The target is a DNA-binding XRE family transcriptional regulator from an unclassified Acidovorax.

Target sequence: MAKRVGNPVNPIPVDVHNALQSMADRATVARKARSLTQADLARLSNVGLSTISSIEAGHDGVTLASLLKVLSALDLLDQADQIFCLEKDPALVEYGREKLSKWGRGRR

Starting minibinder: SEIERLEREIEEVLEELSRLSGDPPEVIDNFARQAQEDAEDEERQKEYAREFGAEGPGGVTPRVEELIERLLELLRRLAEAEEAAAQ

In silico complex, binder last:
Amino acid sequence: MAKRVGNPVNPIPVDVHNALQSMADRATVARKARSLTQADLARLSNVGLSTISSIEAGHDGVTLASLLKVLSALDLLDQADQIFCLEKDPALVEYGREKLSKWGRGRR
Amino acid sequence: SEIERLEREIEEVLEELSRLSGDPPEVIDNFARQAQEDAEDEERQKEYAREFGAEGPGGVTPRVEELIERLLELLRRLAEAEEAAAQ
Repeated sequence: MAKRVGNPVNPIPVDVHNALQSMADRATVARKARSLTQADLARLSNVGLSTISSIEAGHDGVTLASLLKVLSALDLLDQADQIFCLEKDPALVEYGREKLSKWGRGRR
Repeated sequence: SEIERLEREIEEVLEELSRLSGDPPEVIDNFARQAQEDAEDEERQKEYAREFGAEGPGGVTPRVEELIERLLELLRRLAEAEEAAAQ
């Protein structure tokens, strides 16, 4: 169990590990809610069966592209639009406000 | 105890499968548990075993297929033993 925490050169913090497990569990539920086996989802996503098993195990070696392909096969790719989005990042909102304020001031 | 013996055997099978397939033991364990939940019958479970084994180096081998089938049987026995102990 502990020997699968991740790459020794790039160890995974506990909170990141927990996020992977939570997402893996939600992926399992999403697949089952659509009455799909892991093999079905692999075919729909054009990824290997072991890739689906890796996602649902919370394995830290899954590529971002593979995850997005699986989301797309489940008709959930729009969830990716919420990652790094402006509305959910106060620092981005403030950055945008500062840019607009300077732009308006320079127009004076 | 029977649960402890089954868990030890499962770990040994997972480690051997991991050496043969290159997948981490936890990925193989997830596959087997999901296949067991998803399979309608024994023939369907064998199909899952062949599909998983086909992704390993060199494709499906009789050894990999045999070990996955053994893993599925051990998981079934473990579930039965755990249910009996919970009564």

All structures and binding outcomes here are computed rather than measured.

## Mutant 1

Problem: Is predicted binding gained or reduced with binder mutations F31S, Q34E, D38H and E51H?

Solution: Greatly reduced, so the starting binder remains our working design. Its Phe31 rests against target Leu49, its Gln34 hydrogen-bonds to target Arg31 and Lys32, and its Asp38 forms a salt bridge with that arginine. The mutant cannot be placed reliably, so we can only suspect that disturbing these contacts is responsible.

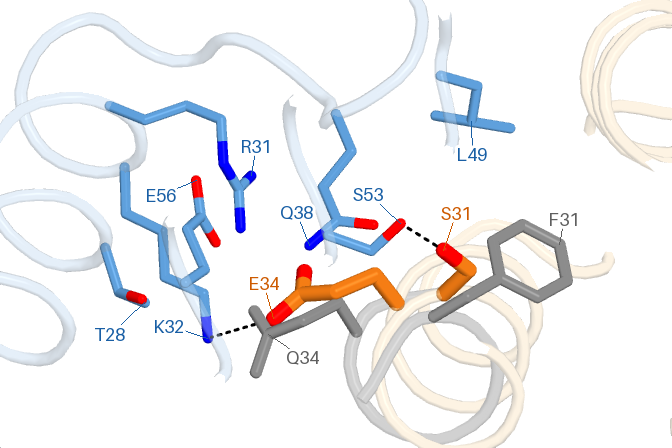
Q34E and F31S near target Arg31, Lys32 and Leu49, with old side chains gray, new ones orange and target residues blue. These views use one predicted model apiece and draw its polar contacts as dashes; a bond that most other predictions lack is treated as absent in the text.

## Mutant 2

Problem: Do E26I, N30F, F31L and E37F improve complementarity with the target?

Solution: No, predicted binding worsens sharply, and no dependable complex emerges. Binder Asn30 normally hydrogen-bonds to the target's Gln38 and Glu56 backbone, while binder Glu37 pairs with target Lys32. Phenylalanine can do neither job.

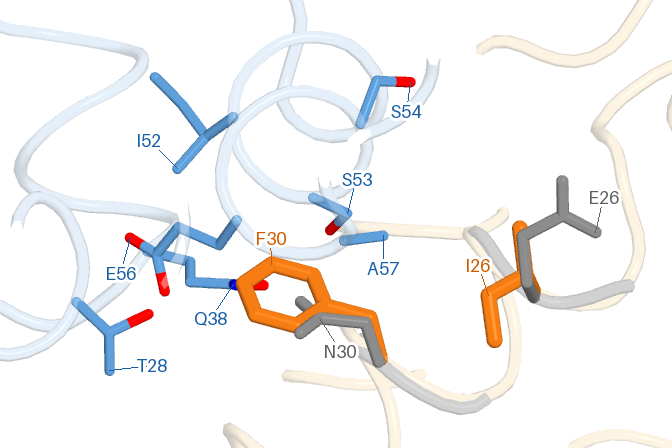
N30F and E26I overlaid on the earlier pose, near target Gln38, Glu56 and Ala57.

## Mutant 3

Problem: Do A39I and Y48Q render the binder less effective?

Solution: No, it is predicted to be more effective, and both join the working design. In a binder loop, Ile39 reaches target Thr37, where alanine had no lasting contact. Binder Gln48 trades tyrosine's packing against that threonine for a hydrogen bond and also meets target Ala39. Threonine offers both a methyl and a hydroxyl, so either mutation could help.

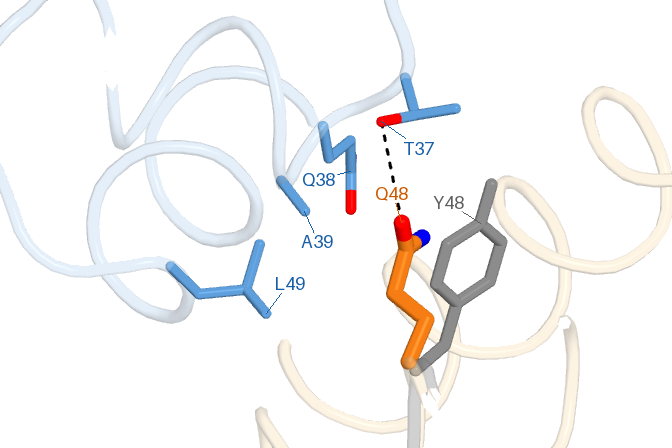
Y48Q beside target Thr37 and Ala39.

## Mutant 4

Problem: How does the P24R, E37K, Q48W mutant stack up against the working design?

Solution: Far behind in predicted binding, with its placement uncertain. E37K turns the partner of target Lys32 positive, inviting repulsion. The binder also loses Pro24, which lay against target His59, and tryptophan may be too bulky beside target Thr37.

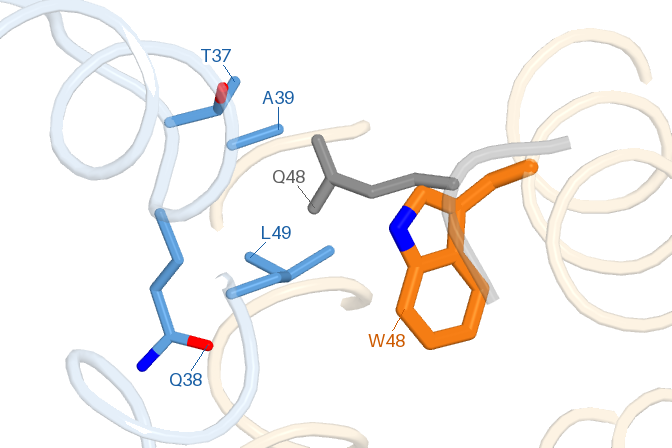
Q48W overlaid on the earlier pose, near target Thr37 and Ala39.

## Mutant 5

Problem: Is predicted binding lower or higher after V27P, E40P, F52L and L72F?

Solution: Much lower, without a trustworthy complex to inspect. Binder Val27 ordinarily nestles against target Ser53, Ser54 and His59, and proline could distort the second helix that carries it. Binder Phe52 covers target Leu49 and Ser50, which leucine may do less well. The other two positions had no consistent contact.

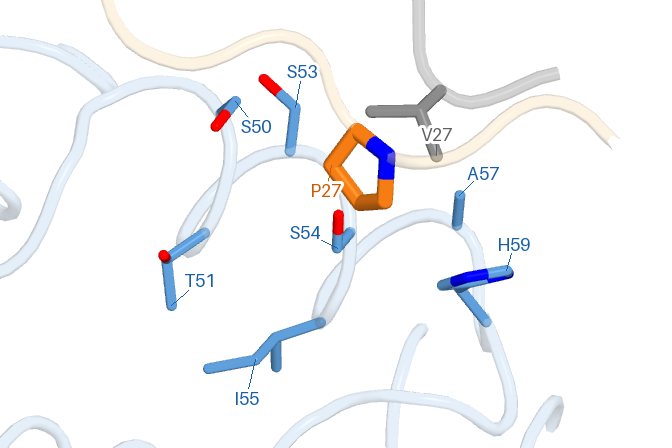
V27P overlaid on the earlier pose, near target Ser53, Ser54 and His59.

## Mutant 6

Problem: Is predicted binding gained or reduced with D23F, F31A and Q34N?

Solution: Gained, and we keep all three. Binder Phe23 settles against target Ser50, which aspartate only grazed. Binder Ala31 gives up contact with target Leu49, while the shorter Asn34 retains the hydrogen bonds to target Arg31 and Lys32. Binder Phe52 now also reaches target Ser53. Smaller side chains may let the helices seat better, but no single mutation can take credit.

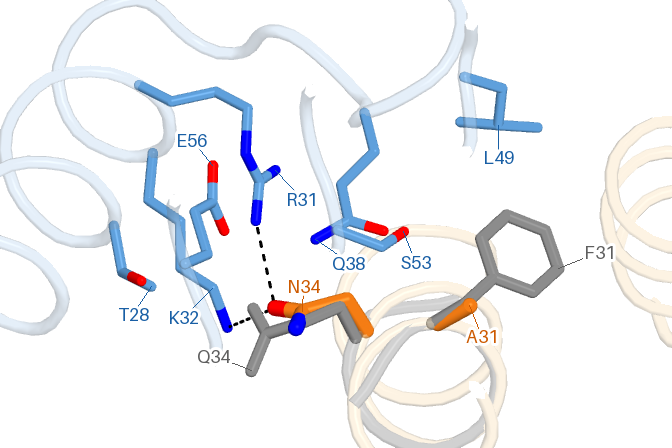
Q34N and F31A near target Arg31, Lys32, Gln38 and Leu49.

## Mutant 7

Problem: Do P24G and N34S improve the fit to the target?

Solution: No, predicted binding worsens greatly, leaving no clear docking position. Serine may be too short to reproduce binder Asn34's bonds to target Arg31 and Lys32, and glycine may loosen the binder loop near target His59.

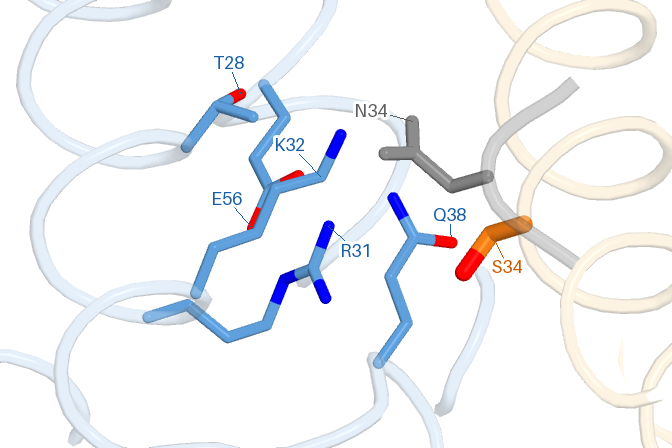
N34S beside target Arg31, Lys32 and Gln38.

## Mutant 8

Problem: Do N30W and E37R make the binder less effective?

Solution: Yes, far less in the prediction, which finds no convincing arrangement. Tryptophan probably cannot fit where binder Asn30 bonds to target Gln38 and Glu56, and arginine puts a positive charge opposite target Lys32.

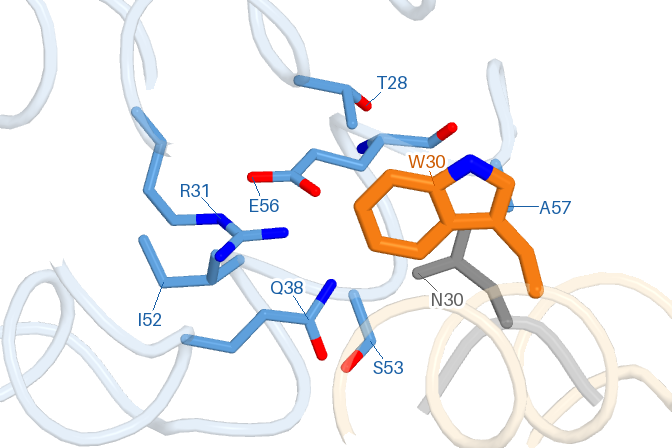
N30W overlaid on the earlier pose, near target Gln38, Glu56 and Ala57.

## Mutant 9

Problem: How does the E26D, V27E, N30D, E37K mutant compare with the working design?

Solution: It falls far behind on predicted binding and has no reliable pose. Plausibly, V27E forces charge into a packed site, N30D removes the hydrogen-bond donor for target Glu56's backbone, and E37K repels target Lys32.

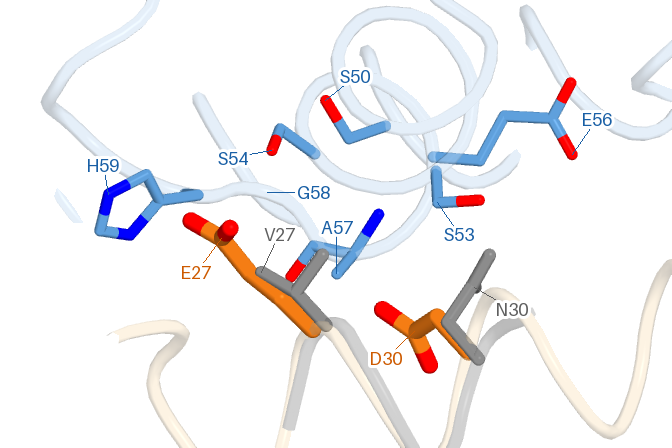
V27E and N30D overlaid on the earlier pose, near target Ser53, Glu56 and His59.

## Mutant 10

Problem: Is modelled binding lower or higher after V27Q, N30T, E37F and Q48H?

Solution: Much lower, and the geometry is uncertain. A longer polar residue replaces the compact valine against target Ser53 and Ser54, threonine may not reach target Gln38, and phenylalanine cannot form a salt bridge with target Lys32.

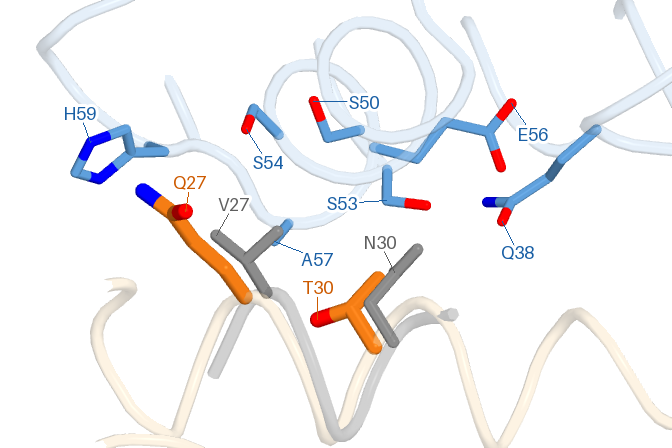
V27Q and N30T overlaid on the earlier pose, near target Gln38, Ser53 and Ser54.

## Mutant 11

Problem: Is predicted binding gained or reduced with A31G, E37R and E55F?

Solution: Severely reduced, with no credible complex. Binder Glu55, on the third helix, normally hydrogen-bonds to target Ser50 and the backbone of target Leu49 and Ser50. A carboxylate suits the exposed amides where a helix begins, and phenylalanine cannot substitute. The charge reversal and the helix-weakening glycine may also contribute.

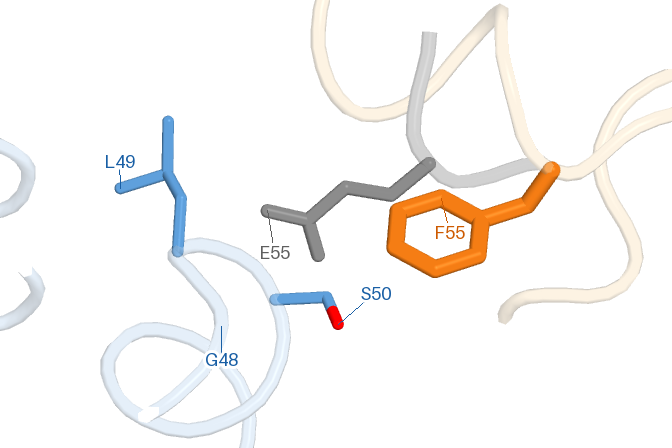
E55F overlaid on the earlier pose, near target Gly48, Leu49 and Ser50.

## Mutant 12

Problem: Do L20E, Q36R, E40P and A49M make a better partner for the target?

Solution: Yes, predicted binding improves, and all four enter the working design. None of these positions touches the target consistently before or after, so contacts do not explain the gain. E40P also appeared in mutant 5, a reminder that a losing combination can contain a tolerable mutation.

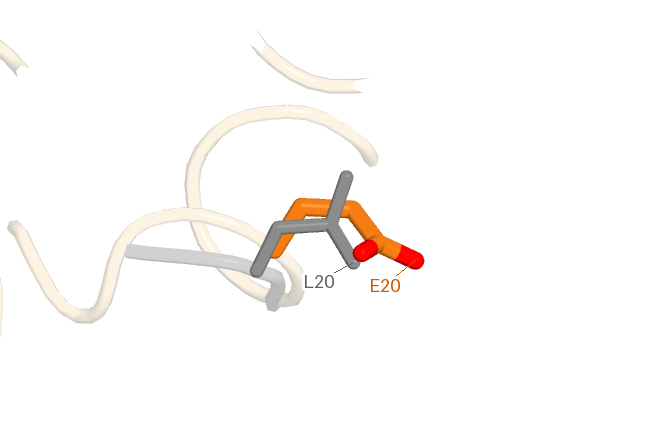
L20E, with no target residue close enough to draw.

## Mutant 13

Problem: Do E37A and D38E render the binder less effective?

Solution: Yes, it is predicted to be far less effective. Binder Ala37 loses the salt bridge to target Lys32. Binder Glu38 keeps target Arg31 and picks up target Thr37 and Gln38, but also lets go of the lysine, as does binder Asn34. Leaving that lysine without its three partners probably outweighs the new contacts.

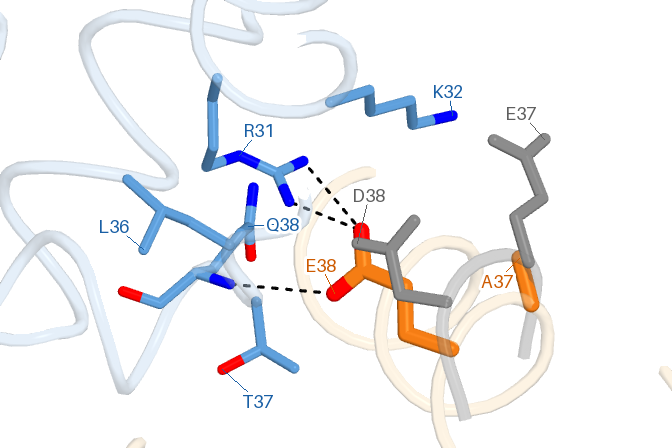
D38E and E37A near target Arg31, Lys32 and Thr37.

## Mutant 14

Problem: How does the F23M, E37D, I39G, Q48K mutant stack up against the working design?

Solution: Far behind in computed binding. Binder Asp37 still pairs with target Lys32, but binder Asp38 loses both salt bridges and Asn34 its bond to that lysine. The other three mutations weaken or remove packing against target Ser50, Thr37 and Ala39, so the damage looks widespread.

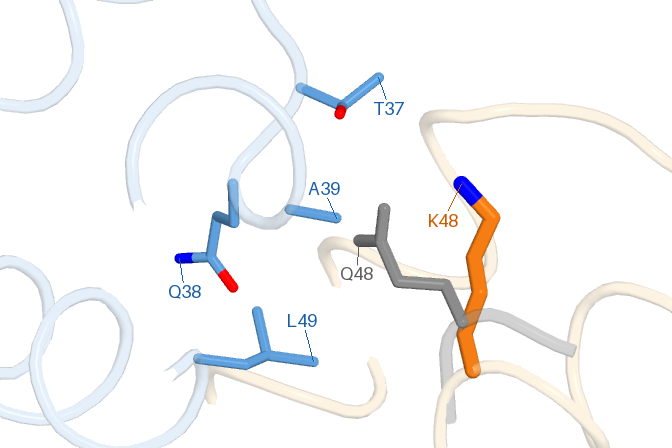
Q48K near target Ala39 and Leu49.

## Mutant 15

Problem: Is predicted binding lower or higher after E26R, A31G, N34T and Q48M?

Solution: Much lower. Binder Thr34 still touches target Gln38 but lacks the hydrogen bonds to target Arg31 and Lys32, and binder Asp38 loses that lysine too. Binder Met48 lies against target Leu49 instead of Ala39. The thinned polar network is a likely cause.

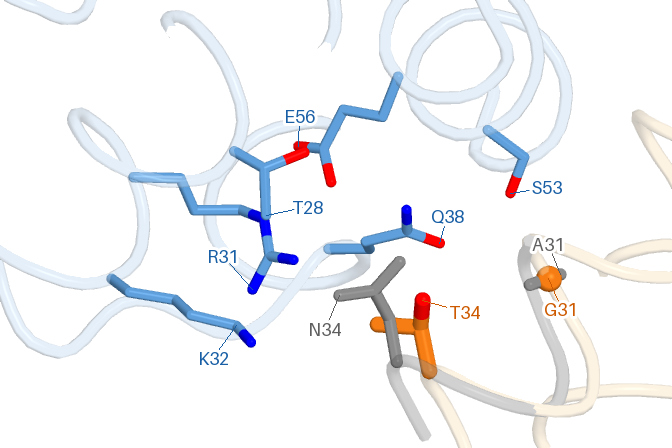
N34T and A31G near target Arg31, Lys32 and Gln38.

## Mutant 16

Problem: Is predicted binding gained or reduced with P24I, E26K and E37Q?

Solution: Greatly reduced. None of the new residues holds a stable contact, so their predecessors' packing against target His59 and salt bridge to target Lys32 are gone. Glutamine has roughly glutamate's shape, which hints that charge matters at binder position 37.

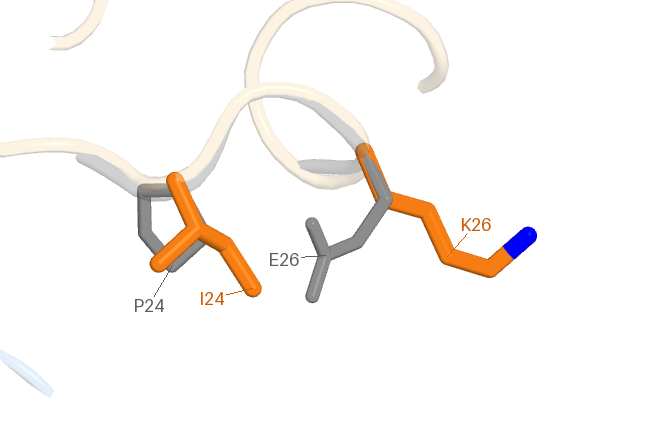
E26K and P24I, with the old binder overlaid on the new pose and no target residue close enough to draw.

## Mutant 17

Problem: Do D38E, E51D and F52H improve complementarity at the interface?

Solution: No, predicted binding is far worse, with no secure placement. Lengthening binder Asp38 may misalign its bridges to target Arg31 and Lys32, echoing mutant 13. Shorter Asp51 and more polar His52 in the binder may also cover target Leu49 poorly.

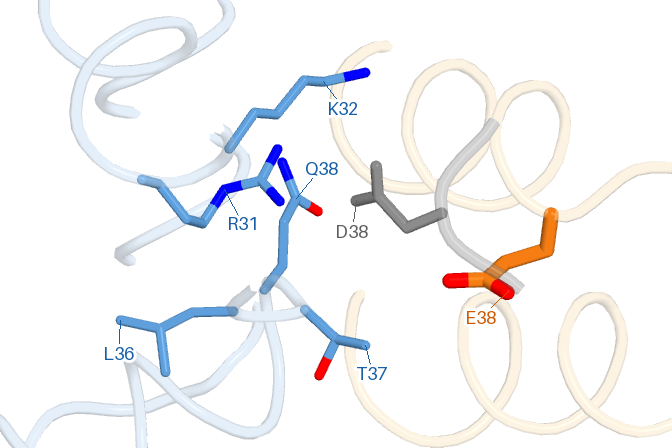
D38E overlaid on the earlier pose, near target Arg31 and Lys32.

## Mutant 18

Problem: Do A31M, N34L and I39L make the binder less effective?

Solution: Yes, predicted binding drops steeply. Binder Met31 does pack against target Gln38, Leu49 and Ser53, and binder Leu34 against target Thr28, Gln38 and Glu56. However, position 34's hydrogen bonds vanish, and binder Leu39 only brushes target Thr37. Extra packing apparently cannot repay those losses.

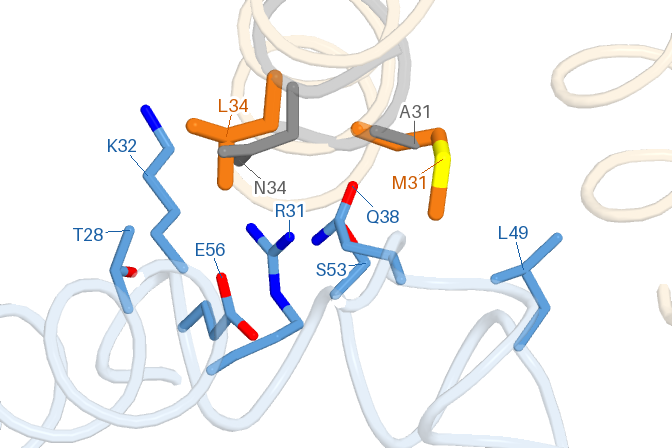
N34L and A31M near target Thr28, Gln38, Leu49 and Ser53.

## Mutant 19

Problem: Where does the F23S, P24L mutant stand against the working design?

Solution: Far behind on predicted binding, with no well-defined complex. The binder loop loses both the ring that lay against target Ser50 and the rigid proline beside target His59, which may cost it shape as well as contact.

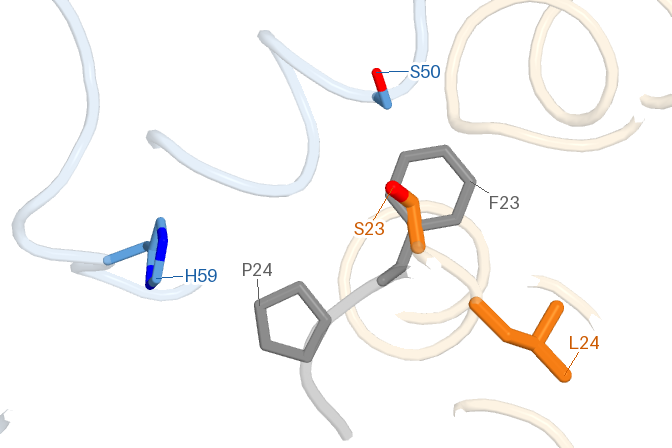
F23S and P24L overlaid on the earlier pose, near target Ser50 and His59.

## What this target wants

The best design is mutant 12, predicted to bind far better than the start. It carries L20E, D23F, F31A, Q34N, Q36R, A39I, E40P, Y48Q and A49M.

Final sequence: SEIERLEREIEEVLEELSRESGFPPEVIDNAARNAREDIPDEERQKEQMREFGAEGPGGVTPRVEELIERLLELLRRLAEAEEAAAQ

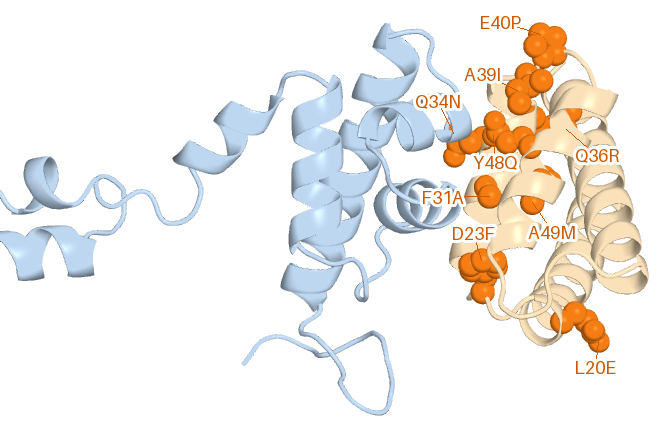
The final complex, with the target pale blue, the binder pale orange and side chains that differ from the start as orange spheres.

Because mutations always came in groups, individual preferences are inferences. The predictions favor a polar face on the binder's second helix: Asn34, Glu37 and Asp38 around target Arg31 and Lys32, and Asn30 bonding to target Gln38 and Glu56. On the binder's third helix, they favor keeping Glu55 against the backbone of target Leu49 and Ser50.

Around these anchors, they favor close packing: binder Phe23, Pro24, Val27 and Phe52 across target Leu49, Ser50, Ser53, Ser54 and His59, binder Ile39 on target Thr37, and binder Gln48 on target Ala39. A small alanine suffices at binder position 31.

They disfavor combinations that remove the binder's negative charge at 37 or 55, lengthen Asp38, replace the amides at 30 and 34 with other chemistry, or take away Pro24. Added hydrophobic contact appears a poor trade for well-placed hydrogen bonds and salt bridges.